# Designing an antibody Fv against phosphoribosyl-ATP pyrophosphatase

This site on phosphoribosyl-ATP pyrophosphatase from Saccharolobus islandicus poses a problem of mixed chemistry. Its helices and a short loop place charged groups beside aromatic and aliphatic side chains, so a binder must cover nonpolar surface without leaving buried charges unpaired.

Target sequence: MSNEIVDKLYKVILDRIEKRPTGSYTAEIVNKGKAYVARKVGEESVETIVASLAENKERFISEVADLIYHLLVLMALEGVTPDDIYRELERRRK

Starting design: VH: EVQLVQSGAEVKKPGASVKVSCKASGYTSTKIATHWVRQAPGQGLEWIGYIQPDTGATTYRRKFQGRVTMTADTSTSTVYMELSSLRSEDTAVYYCARPPRIWSTVSYWGQGTLVTVSS VL: DVQVTQSPSSLSASVGDRVTITCRSSQSIDPSDFGNSLSWYLHKPGKAPQLLIYETSNRASGVPDRFSGSGSGTDFTLTISSLQPEDFATYYCQQQDSGLTTFGQGTKVEIK

Here is the predicted structure of the unmutated complex.
């Protein structure tokens, strides 16, 4: 499986966390703190459920992408890479 | 599927302030920034700044710093741009605009609000 | 600040002509950097701007295939392969870096 887009996004997230440039949404939620980012993950999970049960496919895809993005930000704050996740999933195949 | 509806035209005197509203309808997200762009007569499009409604964070182009304030009311899906100390060169059509997703390109535009500054 | 310069500032053309507009950014556009992009807009008086091309070469929904975009680094091009009556308008390139946004000065395409 190609994970190129997720890996690229994670690298951008790391850059934004390090540099905290003005105008960066990632920098702004990180500035609010890990608890704020964690709450955003919860919120996007609920939006994903609502999109699945009460909206449409386009909205569902959008909310899943938003959830993945906020998860990657939280992972970066925890020092966890996408590769760590891929390795864990591979380990479970046994 | 997002529609942006702005407040009506305004006529102001130099030195006054104006506050333009932009209400989003449809499936909207508070994490998506709203941009403000203006066009003065005979001029091109000029970016003013943006607000991220979720965080309340704002970024303004340097030339507007100190004169512009953007705010959001997430309960009504409405964003406001206030421009103070108006001058005749602030006469323009003001647009709110937003992308459909984070990091995507701005594609939803309000209908525009004409602000006329005249003595 | 990033500067974005279009060429030409205006042009006259007839229906059916091939039109080319160029855009140069003072900052290189890296397509692998999320939020770093070059886009093209069409704007007619009394109407809101309309997105034509995003991320250098992708046509926005509903945009006819006579519009195409290309380029890399600092140099970008919008091409209209066969100009139609509805295409007489002002065109803007737009560079975005995260939330920071810069428009070119515009290119007015007029009927000959």
């Amino acid at each position: 499986m190609s994970n190129e887009i997720v890996d690229k996004l994670y690298k951008v997230i790391l850059d934004r966390i390090e540099k905290r440039p003005t105008g960066s949404y990632t920098a702004e939620i990180v500035n609010k703190g890990k608890a704020y980012v964690a709450r955003k993950v919860g919120e996007e999970s609920v939006e994903t459920i609502v999109a699945s049960l009460a909206e449409n496919k386009e909205r569902f895809i959008s909310e899943v992408a938003d959830l993945i993005y906020h998860l990657l930000v939280l992972m970066a704050l925890e020092g966890v890479t996408p590769d760590d996740i891929y390795r864990e999933l591979e380990r479970r195949r046994k | 599927e997002v529609q942006l509806v702005q407040s009506g035209a305004e006529v102001k005197k130099p030195g006054a302030s104006v506050k333009v509203s932009c209400k989003a309808s449809g499936y909207t997200s508070t994490k998506i920034a709203t941009h403000w762009v203006r066009q003065a007569p005979g001029q091109g499009l000029e970016w003013i700044g943006y607000i991220q409604p979720d965080t309340g964070a704002t970024t303004y182009r340097r030339k507007f710093q100190g004169r512009v304030t953007m705010t959001a009311d997430t309960s009504t899906s409405t964003v406001y741009m206030e421009l103070s100390s108006l001058r005749s060169e602030d006469t323009a059509v003001y647009y709110c605009a937003r992308p459909p997703r984070i990091w995507s390109t701005v594609s939803y535009w309000g209908q525009g609000t004409l602000v006329t500054v005249s003595s | 600040d990033v500067q974005v310069t279009q060429s030409p500032s205006s042009l006259s053309a007839s229906v059916g002509d091939r039109v080319t507009i160029t855009c140069r950014s003072s900052q290189s556009i890296d397509p692998s950097d999320f939020g770093n992009s070059l886009s093209w807009y069409l704007h007619k008086p009394g109407k809101a701007p309309q997105l034509l091309i995003y991320e250098t070469s992708n046509r926005a929904s509903g945009v006819p295939d006579r519009f195409s975009g290309s380029g890399s680094g600092t140099d970008f091009t919008l091409t209209i392969s066969s100009l139609q009556p509805e295409d007489f308008a002002t065109y803007y390139c737009q560079q975005q870096d995260s939330g920071l946004t810069t428009f070119g000065q515009g290119t007015k395409v007029e009927i000959k």

All structures and binding changes here are computed predictions, not laboratory measurements. Binder residues carry a VH or VL label, and all others belong to the target. Numbering runs sequentially along each chain. Each variant is built on the best design so far, initially the starting design, which has no reliable placement on the target.

## The first and second CDR loops

Q: If VL D33W were made, would binding suffer?

A: No, predicted binding stays equally poor. With either aspartate or tryptophan in CDR-L1, the Fv finds no dependable position, and the change is dropped.

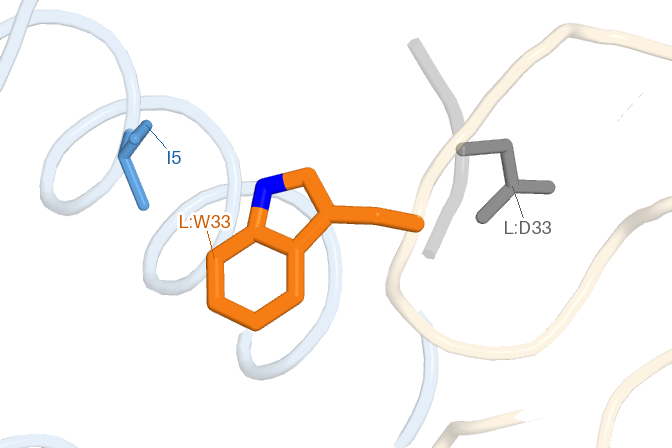
VL D33W near target I5, with the old binder laid onto the new pose, the old side chain gray, the new one orange and the target blue. Here and below, any dashes link polar atoms that lie close in one sampled model; the description keeps to bonds found in a majority of the models.

Q: True or false: VH D54Y strengthens binding.

A: False; the prediction is just as weak. Trading an acid for an aromatic ring in CDR-H2 leaves the placement uncertain, so the aspartate stays.

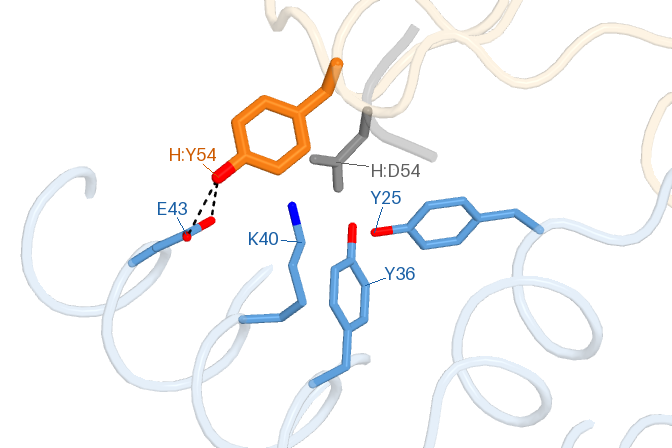
VH D54Y with target Y25, Y36, K40 and E43.

Q: How does VH Y27N change affinity?

A: Predicted affinity remains as poor as before. A small amide replaces a ring in CDR-H1, but there are no trustworthy contacts to compare.

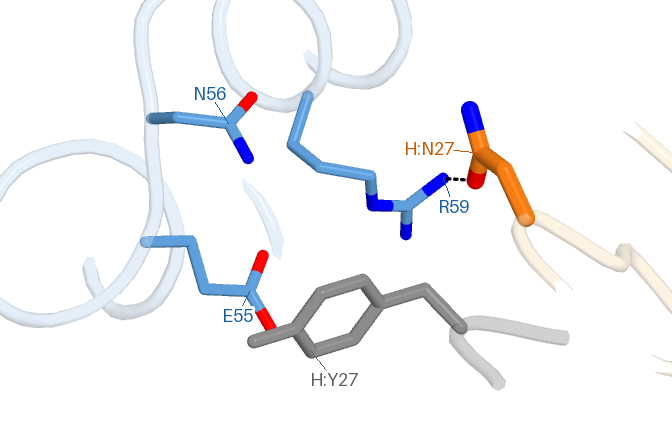
VH Y27N with target E55, N56 and R59.

Q: Would binding suffer with VH Y27I?

A: No, modelled binding holds at the same low level. A branched hydrocarbon settles the pose no better than the amide, and the tyrosine remains.

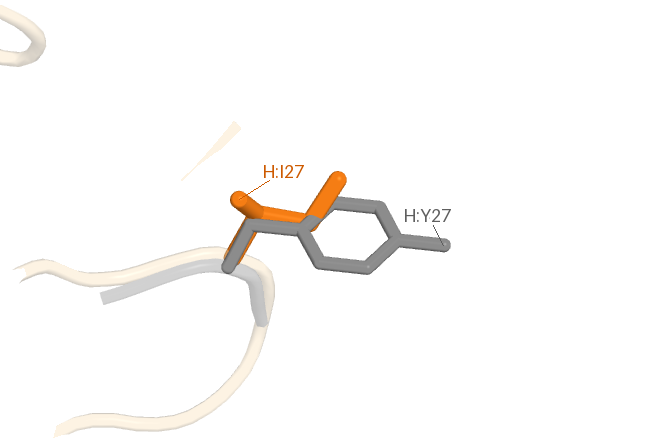
VH Y27I, with the old binder laid onto the new pose and no target residue close enough to draw.

Q: True or false: VL D33F strengthens binding.

A: False; computed binding is essentially unchanged. Like tryptophan, phenylalanine leaves the complex unresolved, and the starting design stands.

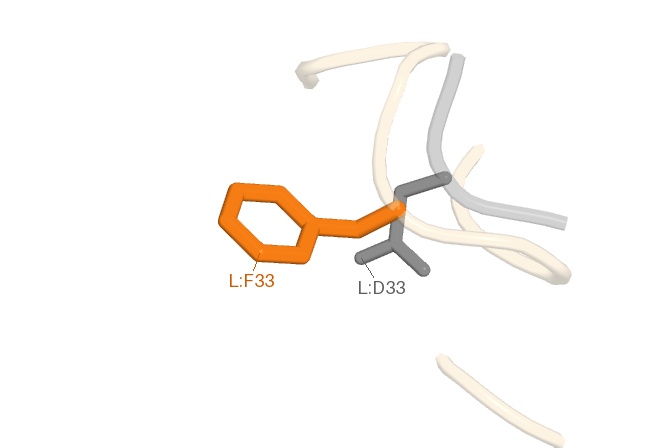
VL D33F, with the old binder overlaid on the new pose and no target residue near enough to show.

## CDR-H3, CDR-H1 and the surface around target Y69

Q: How do VH I102L and VH W103F together change affinity?

A: They raise predicted affinity greatly, and both are carried forward. The Fv now has a defined position, with VH L102 against target Y25 and Y69, and VH F103 against Y69. Shifted branching and a smaller ring may let CDR-H3 fit these tyrosines, but neither change can be credited alone.

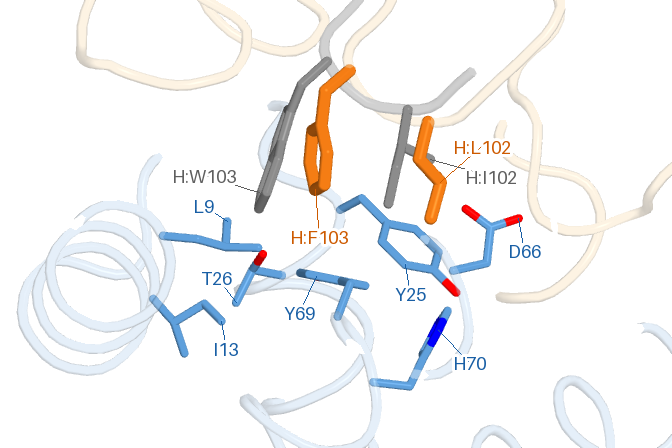
VH I102L and VH W103F with target residues including Y25, D66, Y69 and H70.

Q: If VH K31L and VH L102S were made, would binding suffer?

A: Yes, predicted binding suffers badly, and the pair is rejected. Beforehand, VH K31 in CDR-H1 lies against target Y25 and forms salt bridges with E44 and D66, while VH L102 touches Y25 and Y69. Afterward, no reliable pose remains. Losing the charge, the nonpolar packing or both could be responsible.

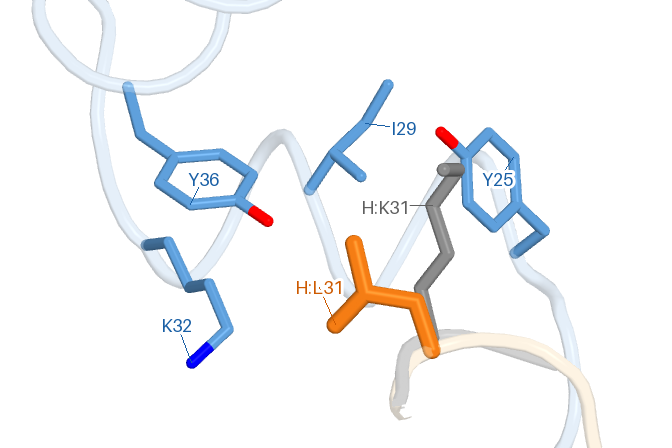
VH K31L with target Y25, I29, K32 and Y36, the old binder laid onto the new pose.

## CDR-L1 and CDR-H2

Q: True or false: VL D33S strengthens binding.

A: False; predicted binding is about the same, and the aspartate stays. Its salt bridge with target R16 becomes a hydrogen bond, and the VH T55 backbone gains a hydrogen bond to target K32. A neutral polar partner seems adequate for the arginine here.

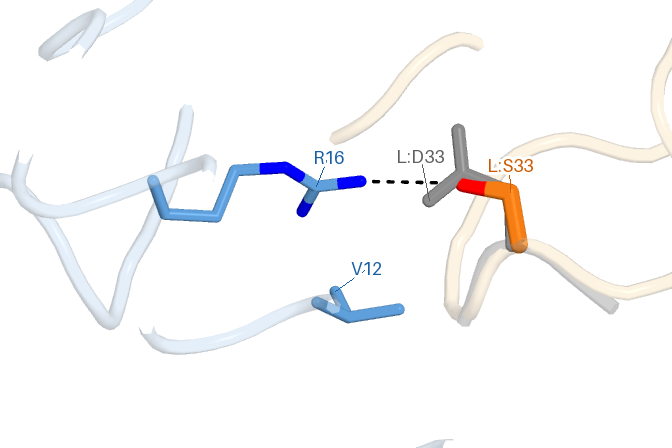
VL D33S with target V12 and R16.

Q: How does VH Q52T change affinity?

A: It raises predicted affinity and is kept. Threonine preserves the glutamine's contact with target Y25 and adds a hydrogen bond to E28, as does nearby VH T55. The short side chain plausibly puts a hydroxyl where this carboxylate can use it.

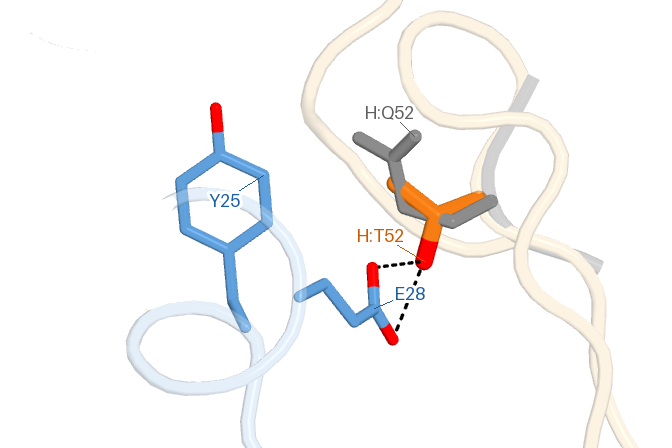
VH Q52T with target Y25 and E28.

Q: Would binding suffer with VH T52I and VL F34L?

A: Yes, modelled binding falls sharply, so neither is kept. Isoleucine lacks the hydroxyl that bonds to target E28. Leucine replaces VL F34, which rests on target I5, L9 and V12 and bonds through its backbone to R16. The variant cannot be placed reliably, and the two effects cannot be separated.

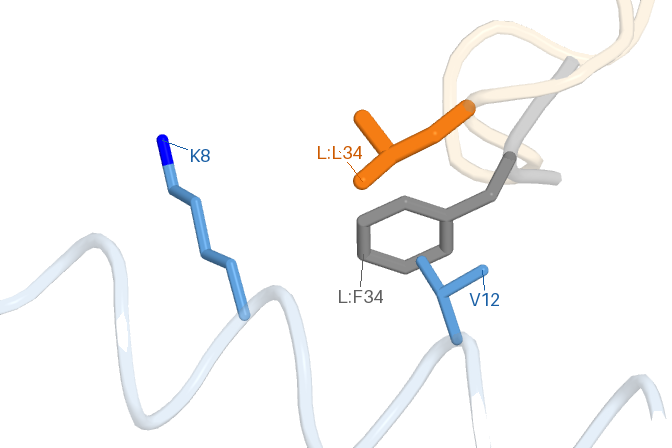
VL F34L with target K8 and V12, the old binder laid onto the new pose.

Q: True or false: VH D54E strengthens binding.

A: False; predicted binding weakens, and the change is dropped. Glutamate keeps the salt bridge with target K40 and still bonds to Y36, but loses the hydrogen bond to Y25 and approaches negatively charged E43. Although VH K31 gains contacts, VH T52 and VH T55 lose packing, suggesting that the extra length unsettles CDR-H2.

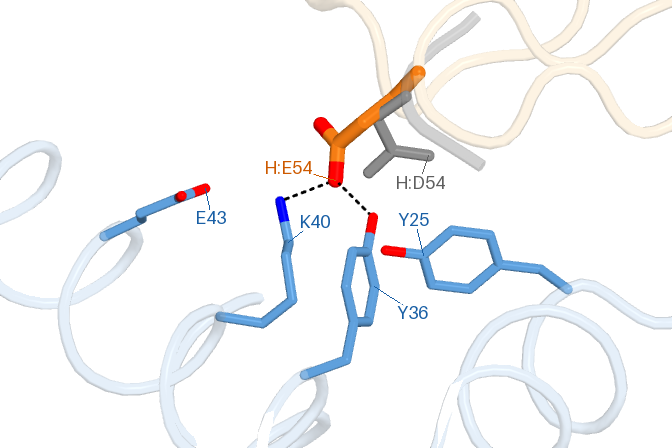
VH D54E with target Y25, Y36, K40 and E43.

## CDR-L3 and the target loop

Q: How does VL G99L change affinity?

A: Computed affinity rises, and leucine joins the best design so far. The backbone-to-backbone hydrogen bond with target G23 persists, and the new side chain settles against that glycine. This packing may outweigh the lost bond between VH Y50 and target G23, perhaps helped by a new salt bridge from VH K31 to target E47.

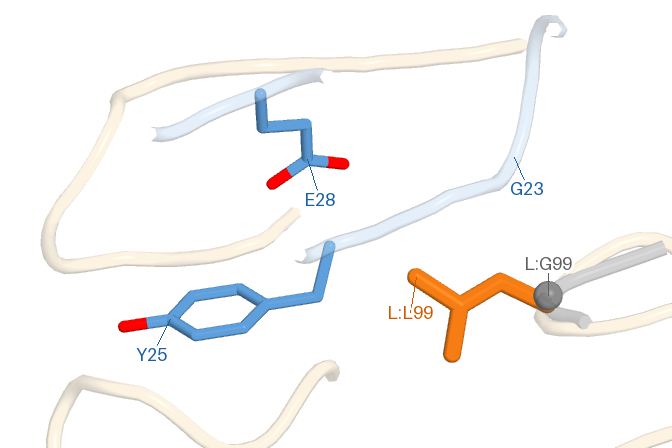
VL G99L with target G23, Y25 and E28.

Q: If VL S98D were made, would binding suffer?

A: No, predicted binding improves slightly, and the change is kept. Serine only grazes target R16, G23 and S24. Aspartate sits against G23 and S24 and hydrogen-bonds to the Y25 backbone, plausibly because carboxylates suit exposed backbone NH groups. VH K31 also gains a salt bridge with target E63.

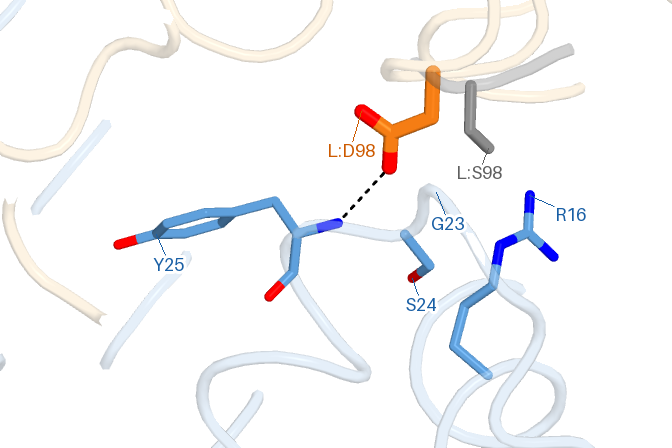
VL S98D with target R16, G23, S24 and Y25.

Q: True or false: VL D98Y strengthens binding.

A: False; modelled binding gets weaker, so aspartate remains. Tyrosine bonds to target R16 and spreads over R16, P21, G23 and S24. However, the bond to the Y25 backbone disappears, as does the packing of VL L99 on target Y25. Broader contact apparently cannot replace that fit.

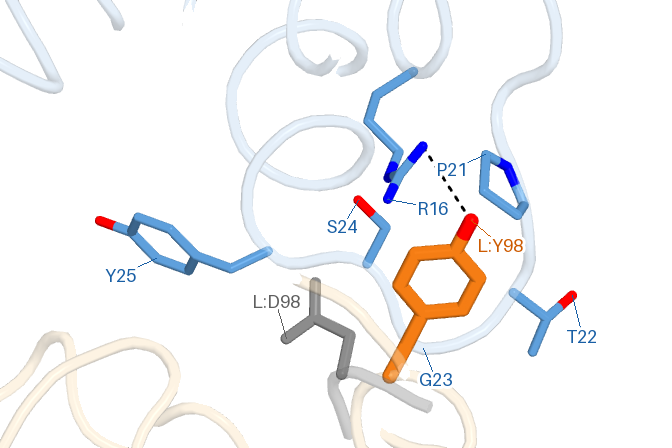
VL D98Y with target R16 and P21 through Y25.

## CDR-H2 and the VL contacts

Q: How does VH D54I change affinity?

A: It lowers predicted affinity and is rejected. The backbone hydrogen bond to target Y36 survives, but the side-chain bond to Y36 and the K40 salt bridge vanish. These seem worth more than relief from repulsion by E43.

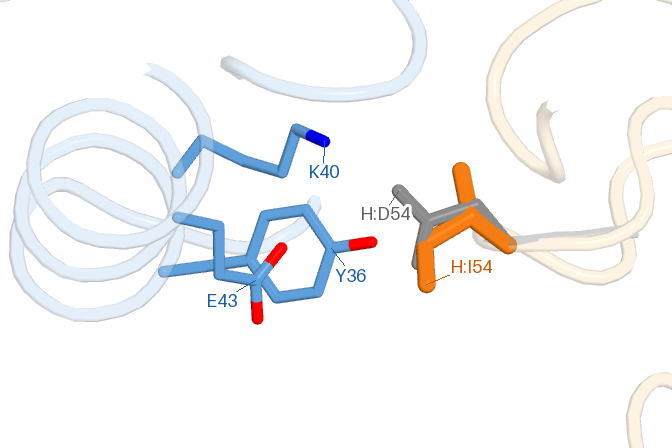
VH D54I with target Y36, K40 and E43.

Q: Would binding suffer with VL L99Y?

A: No, it is predicted to hold steady, and leucine stays. Both residues make the backbone bond to target G23 and cover G23 and Y25, so either bulky group appears serviceable. Elsewhere, gains such as a bond from VH Y27 to target N56 may offset losses, including the bond from VL D98 to target Y25.

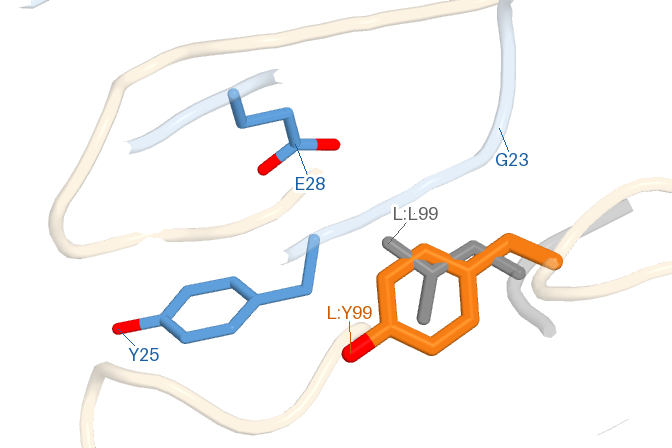
VL L99Y with target G23, Y25 and E28.

Q: True or false: VL D33S strengthens binding in the present background.

A: False; computed binding is again essentially unchanged, and serine is not adopted. As before, a hydrogen bond replaces the salt bridge with target R16.

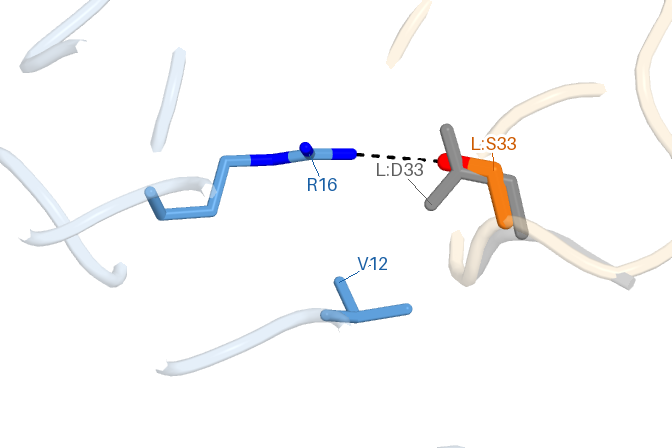
VL D33S beside target V12 and R16.

Q: How do VL D33S and VL L99Y together change affinity?

A: They lower predicted affinity slightly and are set aside. Serine trades the target R16 salt bridge for a hydrogen bond, while tyrosine keeps leucine's contacts. The links from VH K31 to target E63 and VL D98 to target Y25 are lost, as with VL L99Y alone. Small costs may add up, but the contacts give no clear explanation.

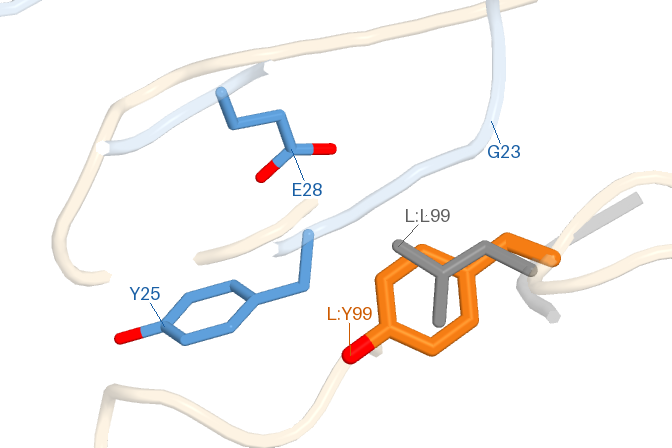
VL L99Y beside target G23, Y25 and E28.

Q: If VH Y50N were made, would binding suffer?

A: Yes, predicted binding suffers, and tyrosine is retained. Its ring lies against target G23 and its hydroxyl bonds to E28, whereas asparagine makes no lasting contact, probably because it is too short. VH T55 and VH T59 also lose packing on target E28 and T22, respectively.

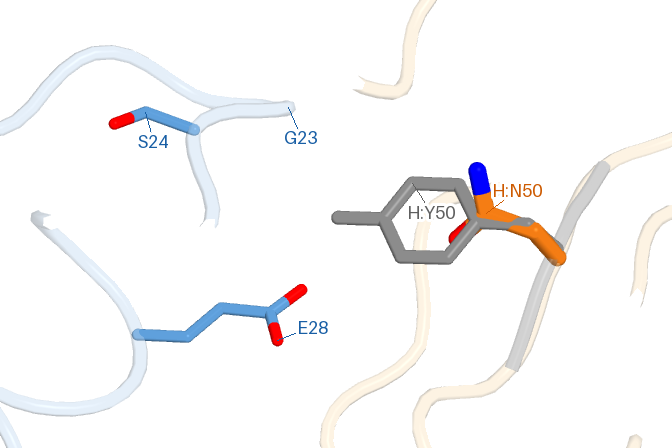
VH Y50N with target G23, S24 and E28.

## The whole interface

The best design overall carries VH Q52T, VH I102L, VH W103F, VL S98D and VL G99L. Its interface is confidently modelled, and it is predicted to bind far better than the start.

Final design: VH: EVQLVQSGAEVKKPGASVKVSCKASGYTSTKIATHWVRQAPGQGLEWIGYITPDTGATTYRRKFQGRVTMTADTSTSTVYMELSSLRSEDTAVYYCARPPRLFSTVSYWGQGTLVTVSS VL: DVQVTQSPSSLSASVGDRVTITCRSSQSIDPSDFGNSLSWYLHKPGKAPQLLIYETSNRASGVPDRFSGSGSGTDFTLTISSLQPEDFATYYCQQQDDLLTTFGQGTKVEIK

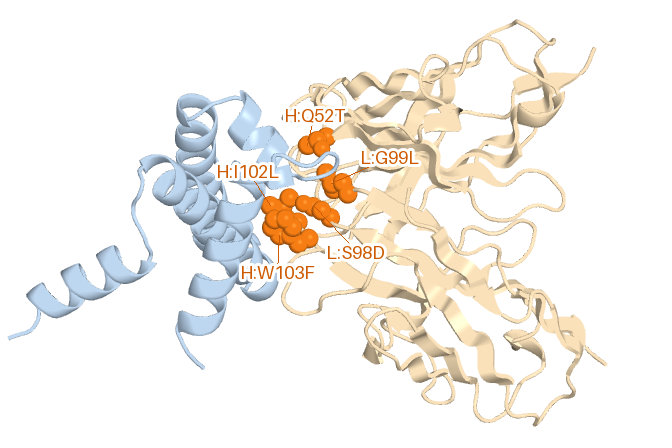
The final complex, with the target pale blue, the binder pale orange and side chains that differ from the start as orange spheres.

The predictions favor leucine at VH 102 with phenylalanine at VH 103, together covering target Y25 and Y69. They also favor keeping VH K31 among target E44, E47, E63 and D66, and VL F34 on target I5, L9 and V12, although the evidence for all these positions comes from paired changes.

In CDR-H2, they favor hydroxyls directed at target E28, from a long tyrosine at VH 50 and a short threonine at VH 52, plus aspartate at VH 54 for target Y36 and K40. Along the target loop, they favor leucine or tyrosine at VL 99 and, slightly, aspartate over serine at VL 98. VL 33 can meet target R16 with aspartate or serine.

The predictions argue against asparagine at VH 50, a longer or nonpolar side chain at VH 54, a bulky ring at VL 98, and assuming that changes tolerated separately will be harmless together.